# Mutating a nanobody against a Pseudoalteromonas phage tail assembly protein

The target is a phage tail assembly protein from Pseudoalteromonas, or possibly one domain of it, and the binder is a nanobody. Every structure and outcome here is computed rather than measured.

Target sequence: MSKPEFKTVKLETPIARGEKTIEEIQLRKPKAGELRGLSLSDLLNLDVNAVTALLPRISDPILTKHDIDDLELDNLVTLAGEAANFFVPKSLKV

Starting nanobody: QVQLVESGGGLVQAGGSLRLSCAASGSLSRFILTGWYRQAPGKQRELVAAISRLGRTFYADSVKGRFTLSRDNAKNTVYLQMNSLKPEDTAVYYCNVLLGEQYWGQGTQVTVSS

Modelled complex:
Amino acid sequence: MSKPEFKTVKLETPIARGEKTIEEIQLRKPKAGELRGLSLSDLLNLDVNAVTALLPRISDPILTKHDIDDLELDNLVTLAGEAANFFVPKSLKV
Amino acid sequence: QVQLVESGGGLVQAGGSLRLSCAASGSLSRFILTGWYRQAPGKQRELVAAISRLGRTFYADSVKGRFTLSRDNAKNTVYLQMNSLKPEDTAVYYCNVLLGEQYWGQGTQVTVSS
């Protein structure tokens, strides 16, 4: 199997988990099966429902739906944007 | 490489308005996200506003109703209209885009005097 592609996302506003903080999230490039039921256009538009379905499948530490519902805006936009970034064709990345 | 050229910053009295512009080298329609961050002295950089590839906008609570993000794809330029400015809006404002990597402008100073 090929090695998974990852992106380390540094959070501008660390997430509190009890007395600990999460300052970085590792996002893995989704496998085709992990996109089942999701619209690529919704992901590219950072649709909250699509992002909430995808992020738990690809994040380490795992972000639950509850975590995502409580994200500060800057974290949501950053994480959703980087998740969507996996789907930009190489021809568009100049 | 994406180059970003910011303009429109300056000094303004509280209650005034400014319009920031960010011209990008290349097509805005390629970017996953385009937006503005700001950083005041001694403070953490924070998201002000962003627009997705398909035109969905996001605003920080502190600027909702006062700031409007828009873009002109034909001119490859994104705008931040800042109305009802307050001294707490004083910061360096940075244009930011995401395409593969993040790209940042050099920043433009906005100073709101009381």
């Amino acid at each position: 199997m090929s090695k998974p592609e990852f992106k380390t996302v540094k959070l501008e506003t660390p997430i509190a988990r009890g007395e600990k903080t999460i300052e970085e999230i590792q996002l893995r490039k989704p496998k085709a099966g992990e996109l089942r039921g999701l619209s690529l256009s919704d992901l590219l538009n950072l649709d909250v429902n699509a992002v909430t379905a995808l992020l738990p499948r690809i994040s380490d530490p795992i972000l639950t739906k509850h975590d995502i519902d409580d994200l500060e805006l800057d974290n949501l936009v950053t994480l959703a944007g980087e998740a969507a970034n996996f789907f930009v064709p190489k021809s568009l990345k100049v | 490489q994406v180059q970003l050229v910011e303009s429109g910053g300056g000094l303004v009295q509280a209650g005034g308005s400014l319009r920031l512009s960010c011209a990008a080298s290349g097509s805005l329609s390629r970017f996953i996200l385009t937006g503005w961050y700001r950083q005041a002295p001694g403070k953490q950089r924070e998201l002000v506003a962003a627009i997705s590839r398909l035109g969905r906008t996001f605003y920080a609570d502190s600027v909702k109703g006062r700031f409007t993000l828009s873009r002109d794809n034909a001119k490859n330029t994104v705008y931040l209209q800042m109305n009802s400015l307050k001294p707490e809006d004083t910061a360096v404002y940075y244009c930011n885009v995401l395409l593969g990597e993040q790209y940042w402008g050099q920043g433009t100073q906005v100073t709101v005097s009381s």

Residues are numbered sequentially along each chain, not by an antibody scheme.

The starting design sits on a mostly helical surface. In CDR1, Arg30 hydrogen-bonds to the backbone of target Leu92, while Ile32 and Leu33 cover a nonpolar patch around target Gly81. In CDR2, Ser52 and Leu54 meet target Asn45, and Phe58 rests on target Leu46, Leu73 and Val77. CDR3 lies along the target from Gly81 to Lys93. Framework Arg45 forms a salt bridge with target Glu12.

## Candidate 1

p.Arg56Tyr + p.Leu99Ile comes out far behind the starting design in the prediction. The complex cannot be modelled reliably, so the new contacts are unknown. Losing Arg56's hydrogen bond to the backbone of target Leu46 may matter, as may reshaping Leu99 against target Val88, Leu92 and Lys93.

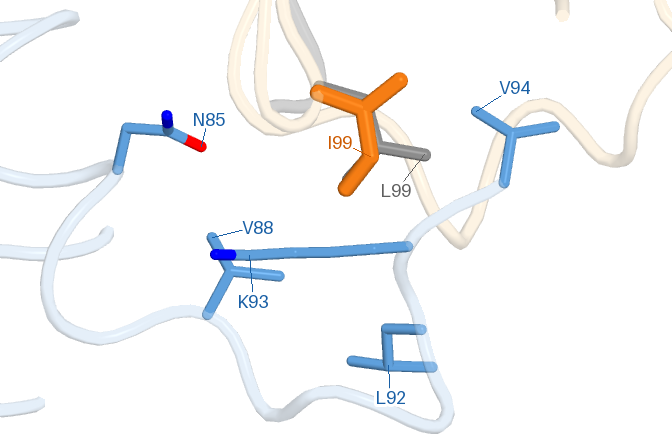
p.Leu99Ile near target Val88, Leu92 and Lys93, with the old side chain gray, the new one orange and target residues blue. Here and below, any dashes link polar atoms that lie close in one sampled model; only those that persist from model to model count as bonds in the text.

## Candidate 2

p.Arg30Gly + p.Leu33Val + p.Gly100Asp is predicted to improve binding and becomes the working design. Gly30 gives up the hydrogen bond to target Leu92. The shorter Val33 keeps target Leu46 and Val77 but leaves Gly81, and position 100 moves its backbone hydrogen bond from target Asn85 to Lys7.

Elsewhere, binder Ser52 gains target Leu46, binder Leu54 gains target Leu44, and Arg56 switches to the backbone of target Asn45. Closer CDR2 packing may outweigh the losses, though no mutation can be credited alone.

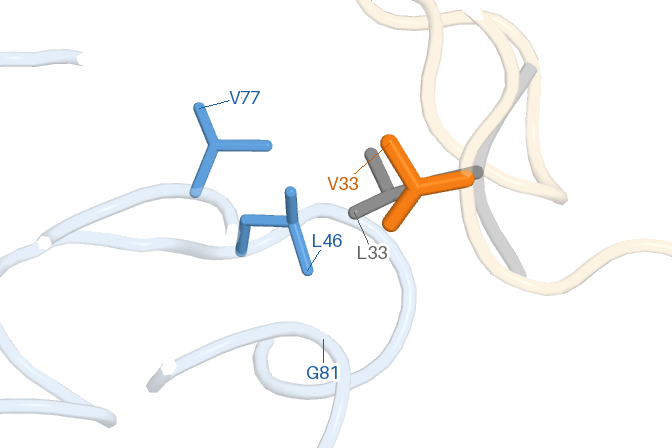
p.Leu33Val beside target Leu46, Val77 and Gly81.

## Candidate 3

p.Leu54Phe + p.Arg56Leu is strongly disfavored by the calculation. No dependable pose emerges. Leu54 had fitted against target Ser41, Leu44 and Asn45, where a ring may be too bulky, and a leucine side chain cannot replace Arg56's hydrogen bond.

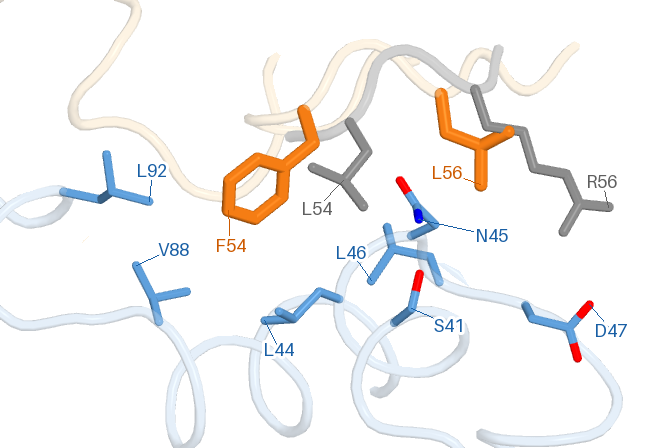
p.Leu54Phe + p.Arg56Leu around target Ser41, Leu44, Asn45 and Leu46.

## Candidate 4

With p.Gly30Glu + p.Leu98His, computed binding goes down. Gly30 only grazed the target, and Glu30 finds no lasting partner. His98 meets target Thr78 instead of Gly81 and Glu82, while binder Ser52 loses target Leu46. The polar ring may suit this helix face less well than leucine.

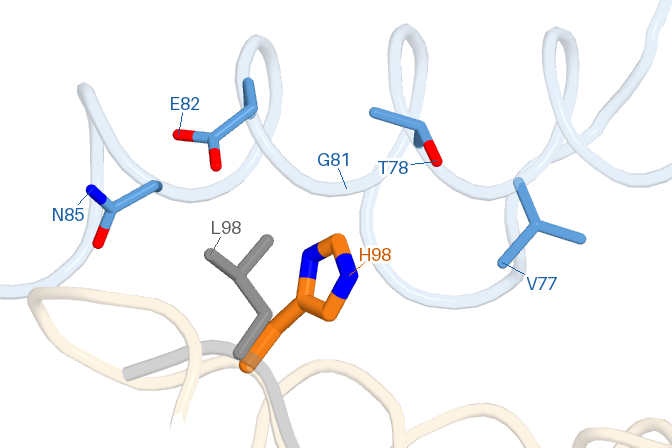
p.Leu98His facing target Thr78, Gly81 and Glu82.

## Candidate 5

p.Arg56Lys + p.Gln102Thr comes out ahead in the prediction, and both mutations are carried forward. Lys56 stays against target Asn45 without arginine's hydrogen bond. Position 102 brushes target Glu82 instead of Thr78, and binder Val33 loses target Val77. These contacts do not explain the gain.

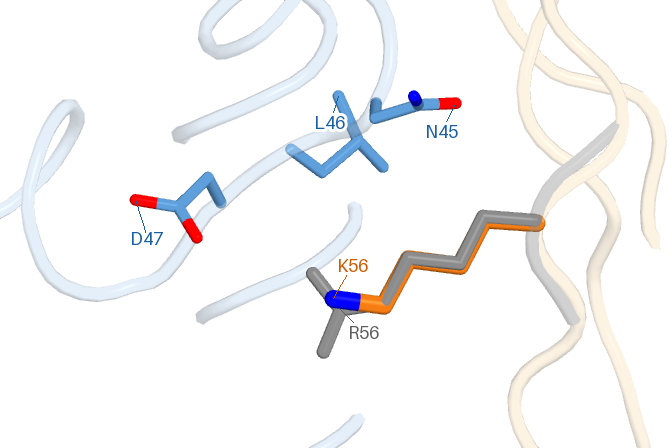
p.Arg56Lys next to target Asn45, Leu46 and Asp47.

## Candidate 6

p.Val33Leu + p.Leu98Tyr is predicted to impair binding severely. The nanobody's placement becomes uncertain. Val33 had met target Leu46, and Leu98 had lain over target Gly81, Glu82 and Asn85. Enlarging both may keep the loops from settling onto the helix.

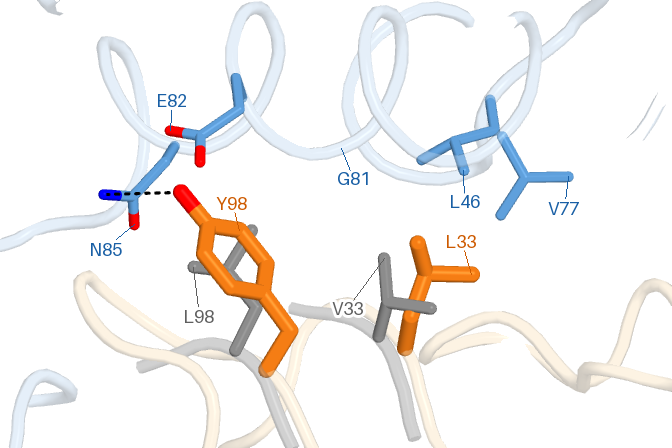
p.Val33Leu + p.Leu98Tyr with target Leu46, Val77, Gly81 and Asn85.

## Candidate 7

For p.Ile32Tyr + p.Leu98Thr, computed binding drops sharply, with no trustworthy pose. Both original side chains covered target Gly81 and Asn85. A helical glycine leaves a shallow hollow, which a large tyrosine and a short, polar threonine may fill poorly.

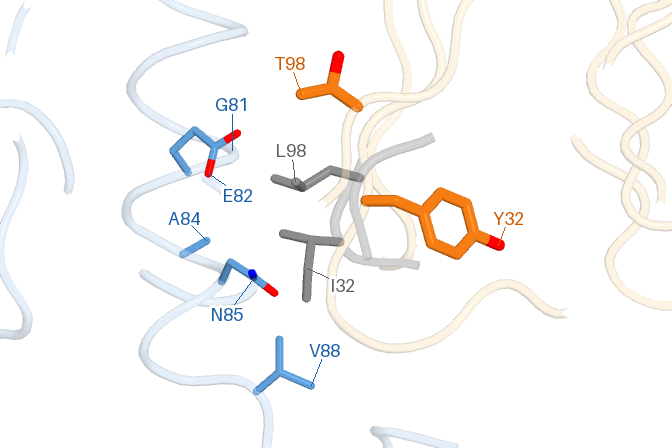
p.Ile32Tyr + p.Leu98Thr along target Gly81, Asn85 and Val88.

## Candidate 8

p.Lys56Arg + p.Asp100Glu leaves predicted binding essentially unchanged, and the working design stands. Arg56 recovers its hydrogen bond to the backbone of target Asn45, while Glu100, like Asp100, only skims the target. That bond appears to add little, unless the mutations offset each other.

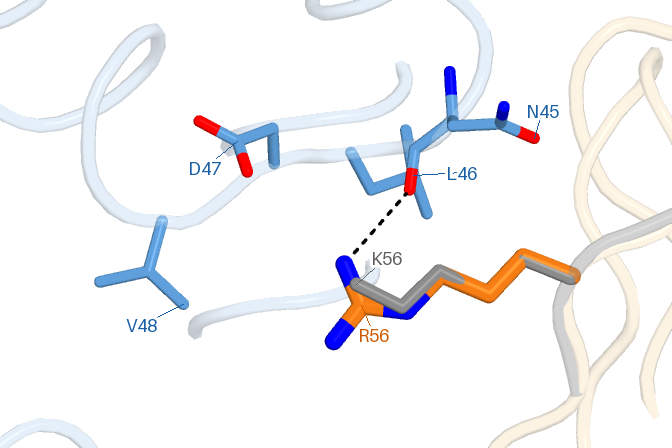
p.Lys56Arg beside target Asn45, Leu46 and Asp47.

## Candidate 9

p.Lys56Glu + p.Leu99Trp is disfavored by the calculation. Glu56 still touches target Asn45. Trp99 keeps leucine's contacts, adds a hydrogen bond to the backbone of target Lys93 and reaches target Val94. The contacts leave the decline unexplained, though repulsion between Glu56 and nearby target Asp47 is possible.

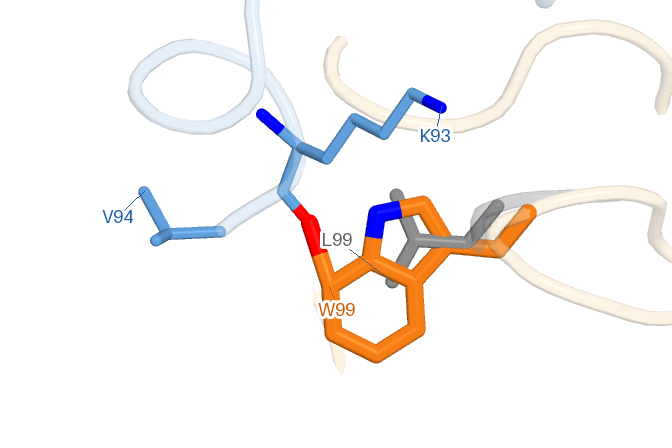
p.Leu99Trp with target Lys93 and Val94.

## Candidate 10

p.Ile32Trp + p.Leu99Phe + p.Asp100Tyr falls far behind in the prediction. Trp32 leaves target Gly81, reaches target Leu44 and hydrogen-bonds to target Asn85. Phe99 spreads over target Val88, Leu92, Lys93 and Val94, and Tyr100 engages target Asn85 and Lys93. Broader contact need not mean a better fit: accommodating these rings may strain the loops.

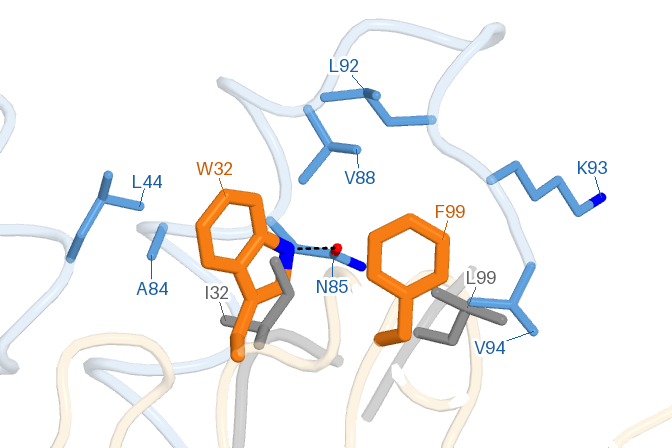
p.Ile32Trp + p.Leu99Phe among target Leu44, Asn85, Val88 and Lys93.

## Candidate 11

p.Leu54Val + p.Phe58Trp sends computed binding steeply down. The model settles on no clear arrangement. Valine may be too short to replace Leu54 at target Ser41, and tryptophan too wide for Phe58's place on target Leu46 and Leu73.

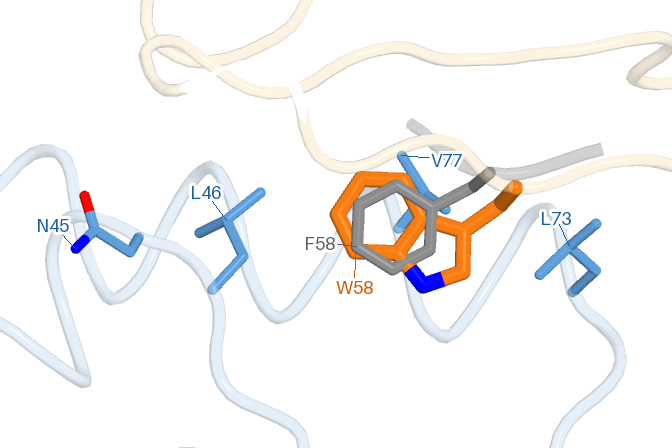
p.Phe58Trp near target Leu46, Leu73 and Val77.

## Candidate 12

p.Val33Phe + p.Leu54Ile is heavily disfavored by the calculation, and its pose is unresolved. Phenylalanine may crowd Val33's site on target Leu46. Isoleucine matches Leu54 in size but branches nearer the backbone, which could spoil the fit at target Ser41, Leu44 and Asn45.

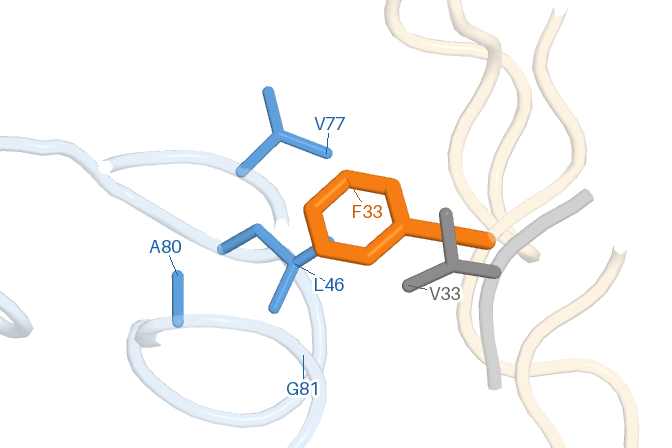
p.Val33Phe facing target Leu46, Val77, Ala80 and Gly81.

## Candidate 13

p.Ser52Ile + p.Leu99Glu is predicted to impair binding greatly. With no reliable complex, only the old contacts offer clues. Isoleucine lacks the hydroxyl with which Ser52 can hydrogen-bond to target Asn45, and glutamate replaces the nonpolar surface that Leu99 laid against target Lys93.

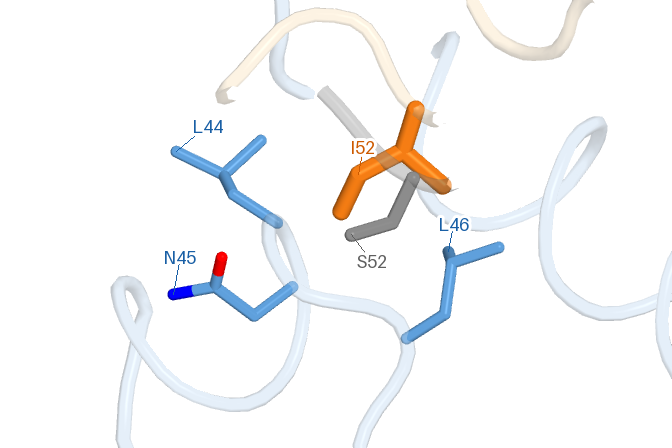
p.Ser52Ile beside target Leu44, Asn45 and Leu46.

## Candidate 14

p.Gly30Asn + p.Ser52Gly + p.Leu98Val trails far behind in the prediction. Its placement is uncertain. Glycine removes the Ser52 side chain from target Asn45 and Leu46, valine shortens Leu98's reach along the target helix, and Asn30 may restrict CDR1. Any of these could contribute.

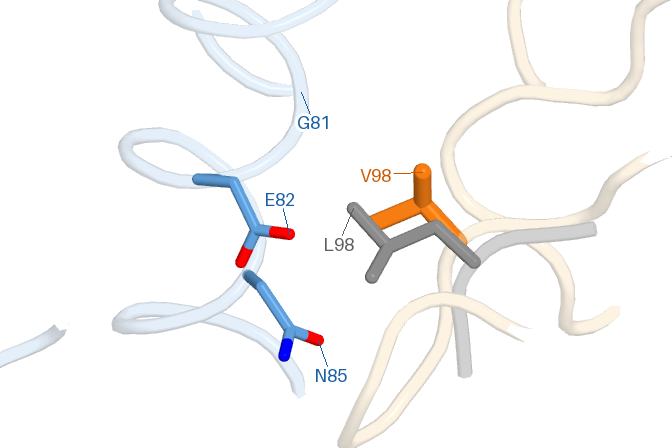
p.Leu98Val near target Gly81, Glu82 and Asn85.

## Candidate 15

With p.Ser52Ile + p.Leu54Ala, computed binding goes far down, and no credible pose remains. Both original residues held target Asn45, so losing serine's hydrogen bond together with leucine's packing plausibly loosens CDR2.

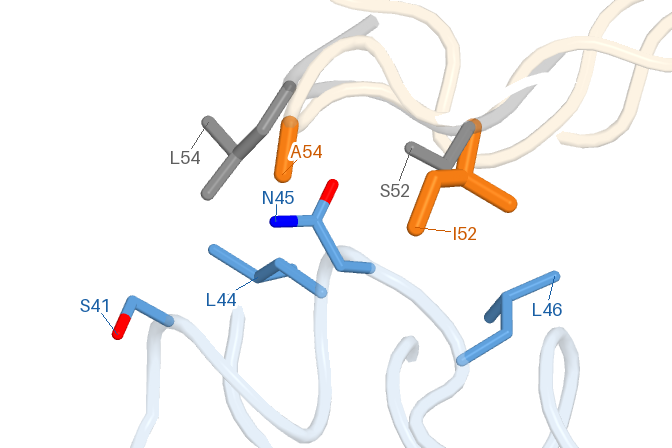
p.Ser52Ile + p.Leu54Ala laid onto the earlier design's pose, with target Ser41, Leu44, Asn45 and Leu46.

## Candidate 16

p.Ile32Val + p.Arg53Met is favored by the calculation and becomes the working design. Val32 keeps isoleucine's contacts with target Gly81, Asn85 and Val88. Met53 retains target Leu44 and adds target Val88. A flexible, uncharged chain may suit these hydrophobic partners better than arginine, although neither mutation is tested alone.

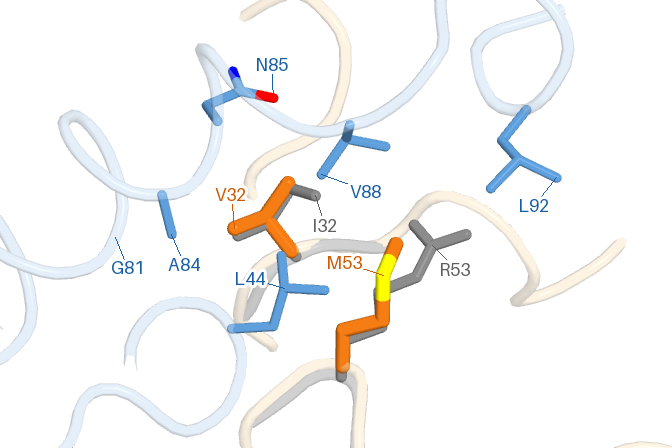
p.Ile32Val + p.Arg53Met with target Leu44, Gly81, Asn85 and Val88.

## Candidate 17

p.Val33Leu + p.Leu54Val brings a large fall in computed binding. Position 33 moves from target Leu46 to Val77, and Val54 no longer reaches target Ser41. Binder Ala50 loses target Val77, and binder Ser52 parts from target Asn45, hydrogen bond included. This suggests that modest changes of shape can displace neighboring contacts.

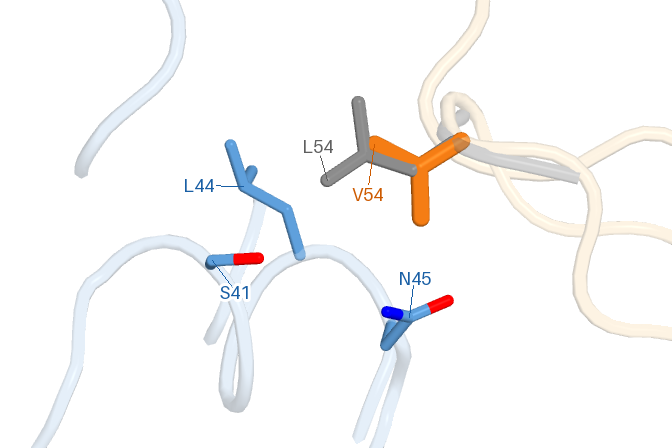
p.Leu54Val beside target Ser41, Leu44 and Asn45.

## Candidate 18

p.Val32Leu + p.Tyr59Val comes out behind in the prediction. Leu32 trades target Gly81 for Ala84, and binder Leu98 loses target Asn85. Position 59 only grazes target Leu73 either way. The longer leucine may disturb packing on the helix, but an effect of Val59 cannot be excluded.

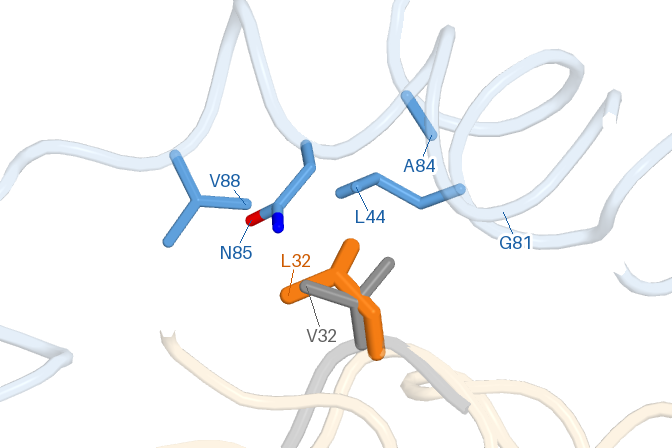
p.Val32Leu along target Gly81, Ala84, Asn85 and Val88.

## The final design

Candidate 16 is the best overall, far ahead of the start in the prediction and with a confidently modelled interface. It carries p.Arg30Gly + p.Ile32Val + p.Leu33Val + p.Arg53Met + p.Arg56Lys + p.Gly100Asp + p.Gln102Thr.

Final nanobody: QVQLVESGGGLVQAGGSLRLSCAASGSLSGFVVTGWYRQAPGKQRELVAAISMLGKTFYADSVKGRFTLSRDNAKNTVYLQMNSLKPEDTAVYYCNVLLDETYWGQGTQVTVSS

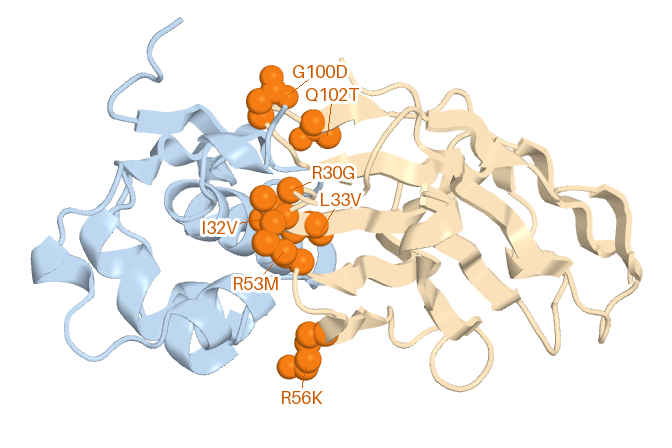
The final complex, with the target pale blue, the binder pale orange and side chains that differ from the start as orange spheres.

## What this target wants

Because mutations always come in groups, preferences at single positions are inferences. Against the target helix bearing Gly81, Asn85 and neighboring Val88, the predictions favor compact aliphatic side chains: valine at binder position 32 and leucine at 98. Binder Val33 covers target Leu46, and binder Leu99 meets target Lys93 while its backbone hydrogen-bonds to target Asn85.

Around target Leu44 and Asn45, they favor a small hydrogen-bonding serine at binder position 52, flexible nonpolar methionine at 53, leucine at 54, and lysine or arginine at 56. Binder Leu47, Ala50 and Phe58 cover the hydrophobic patch of target Leu46, Leu73 and Val77, and binder Arg45 pairs with target Glu12. Of these last positions, only 58 is varied.

The predictions argue against aromatic bulk at binder positions 32, 33 and 99, and against replacing Ser52, Leu54 or Leu98, even with similar residues. They favor side chains that match this surface closely over those that simply touch more of it.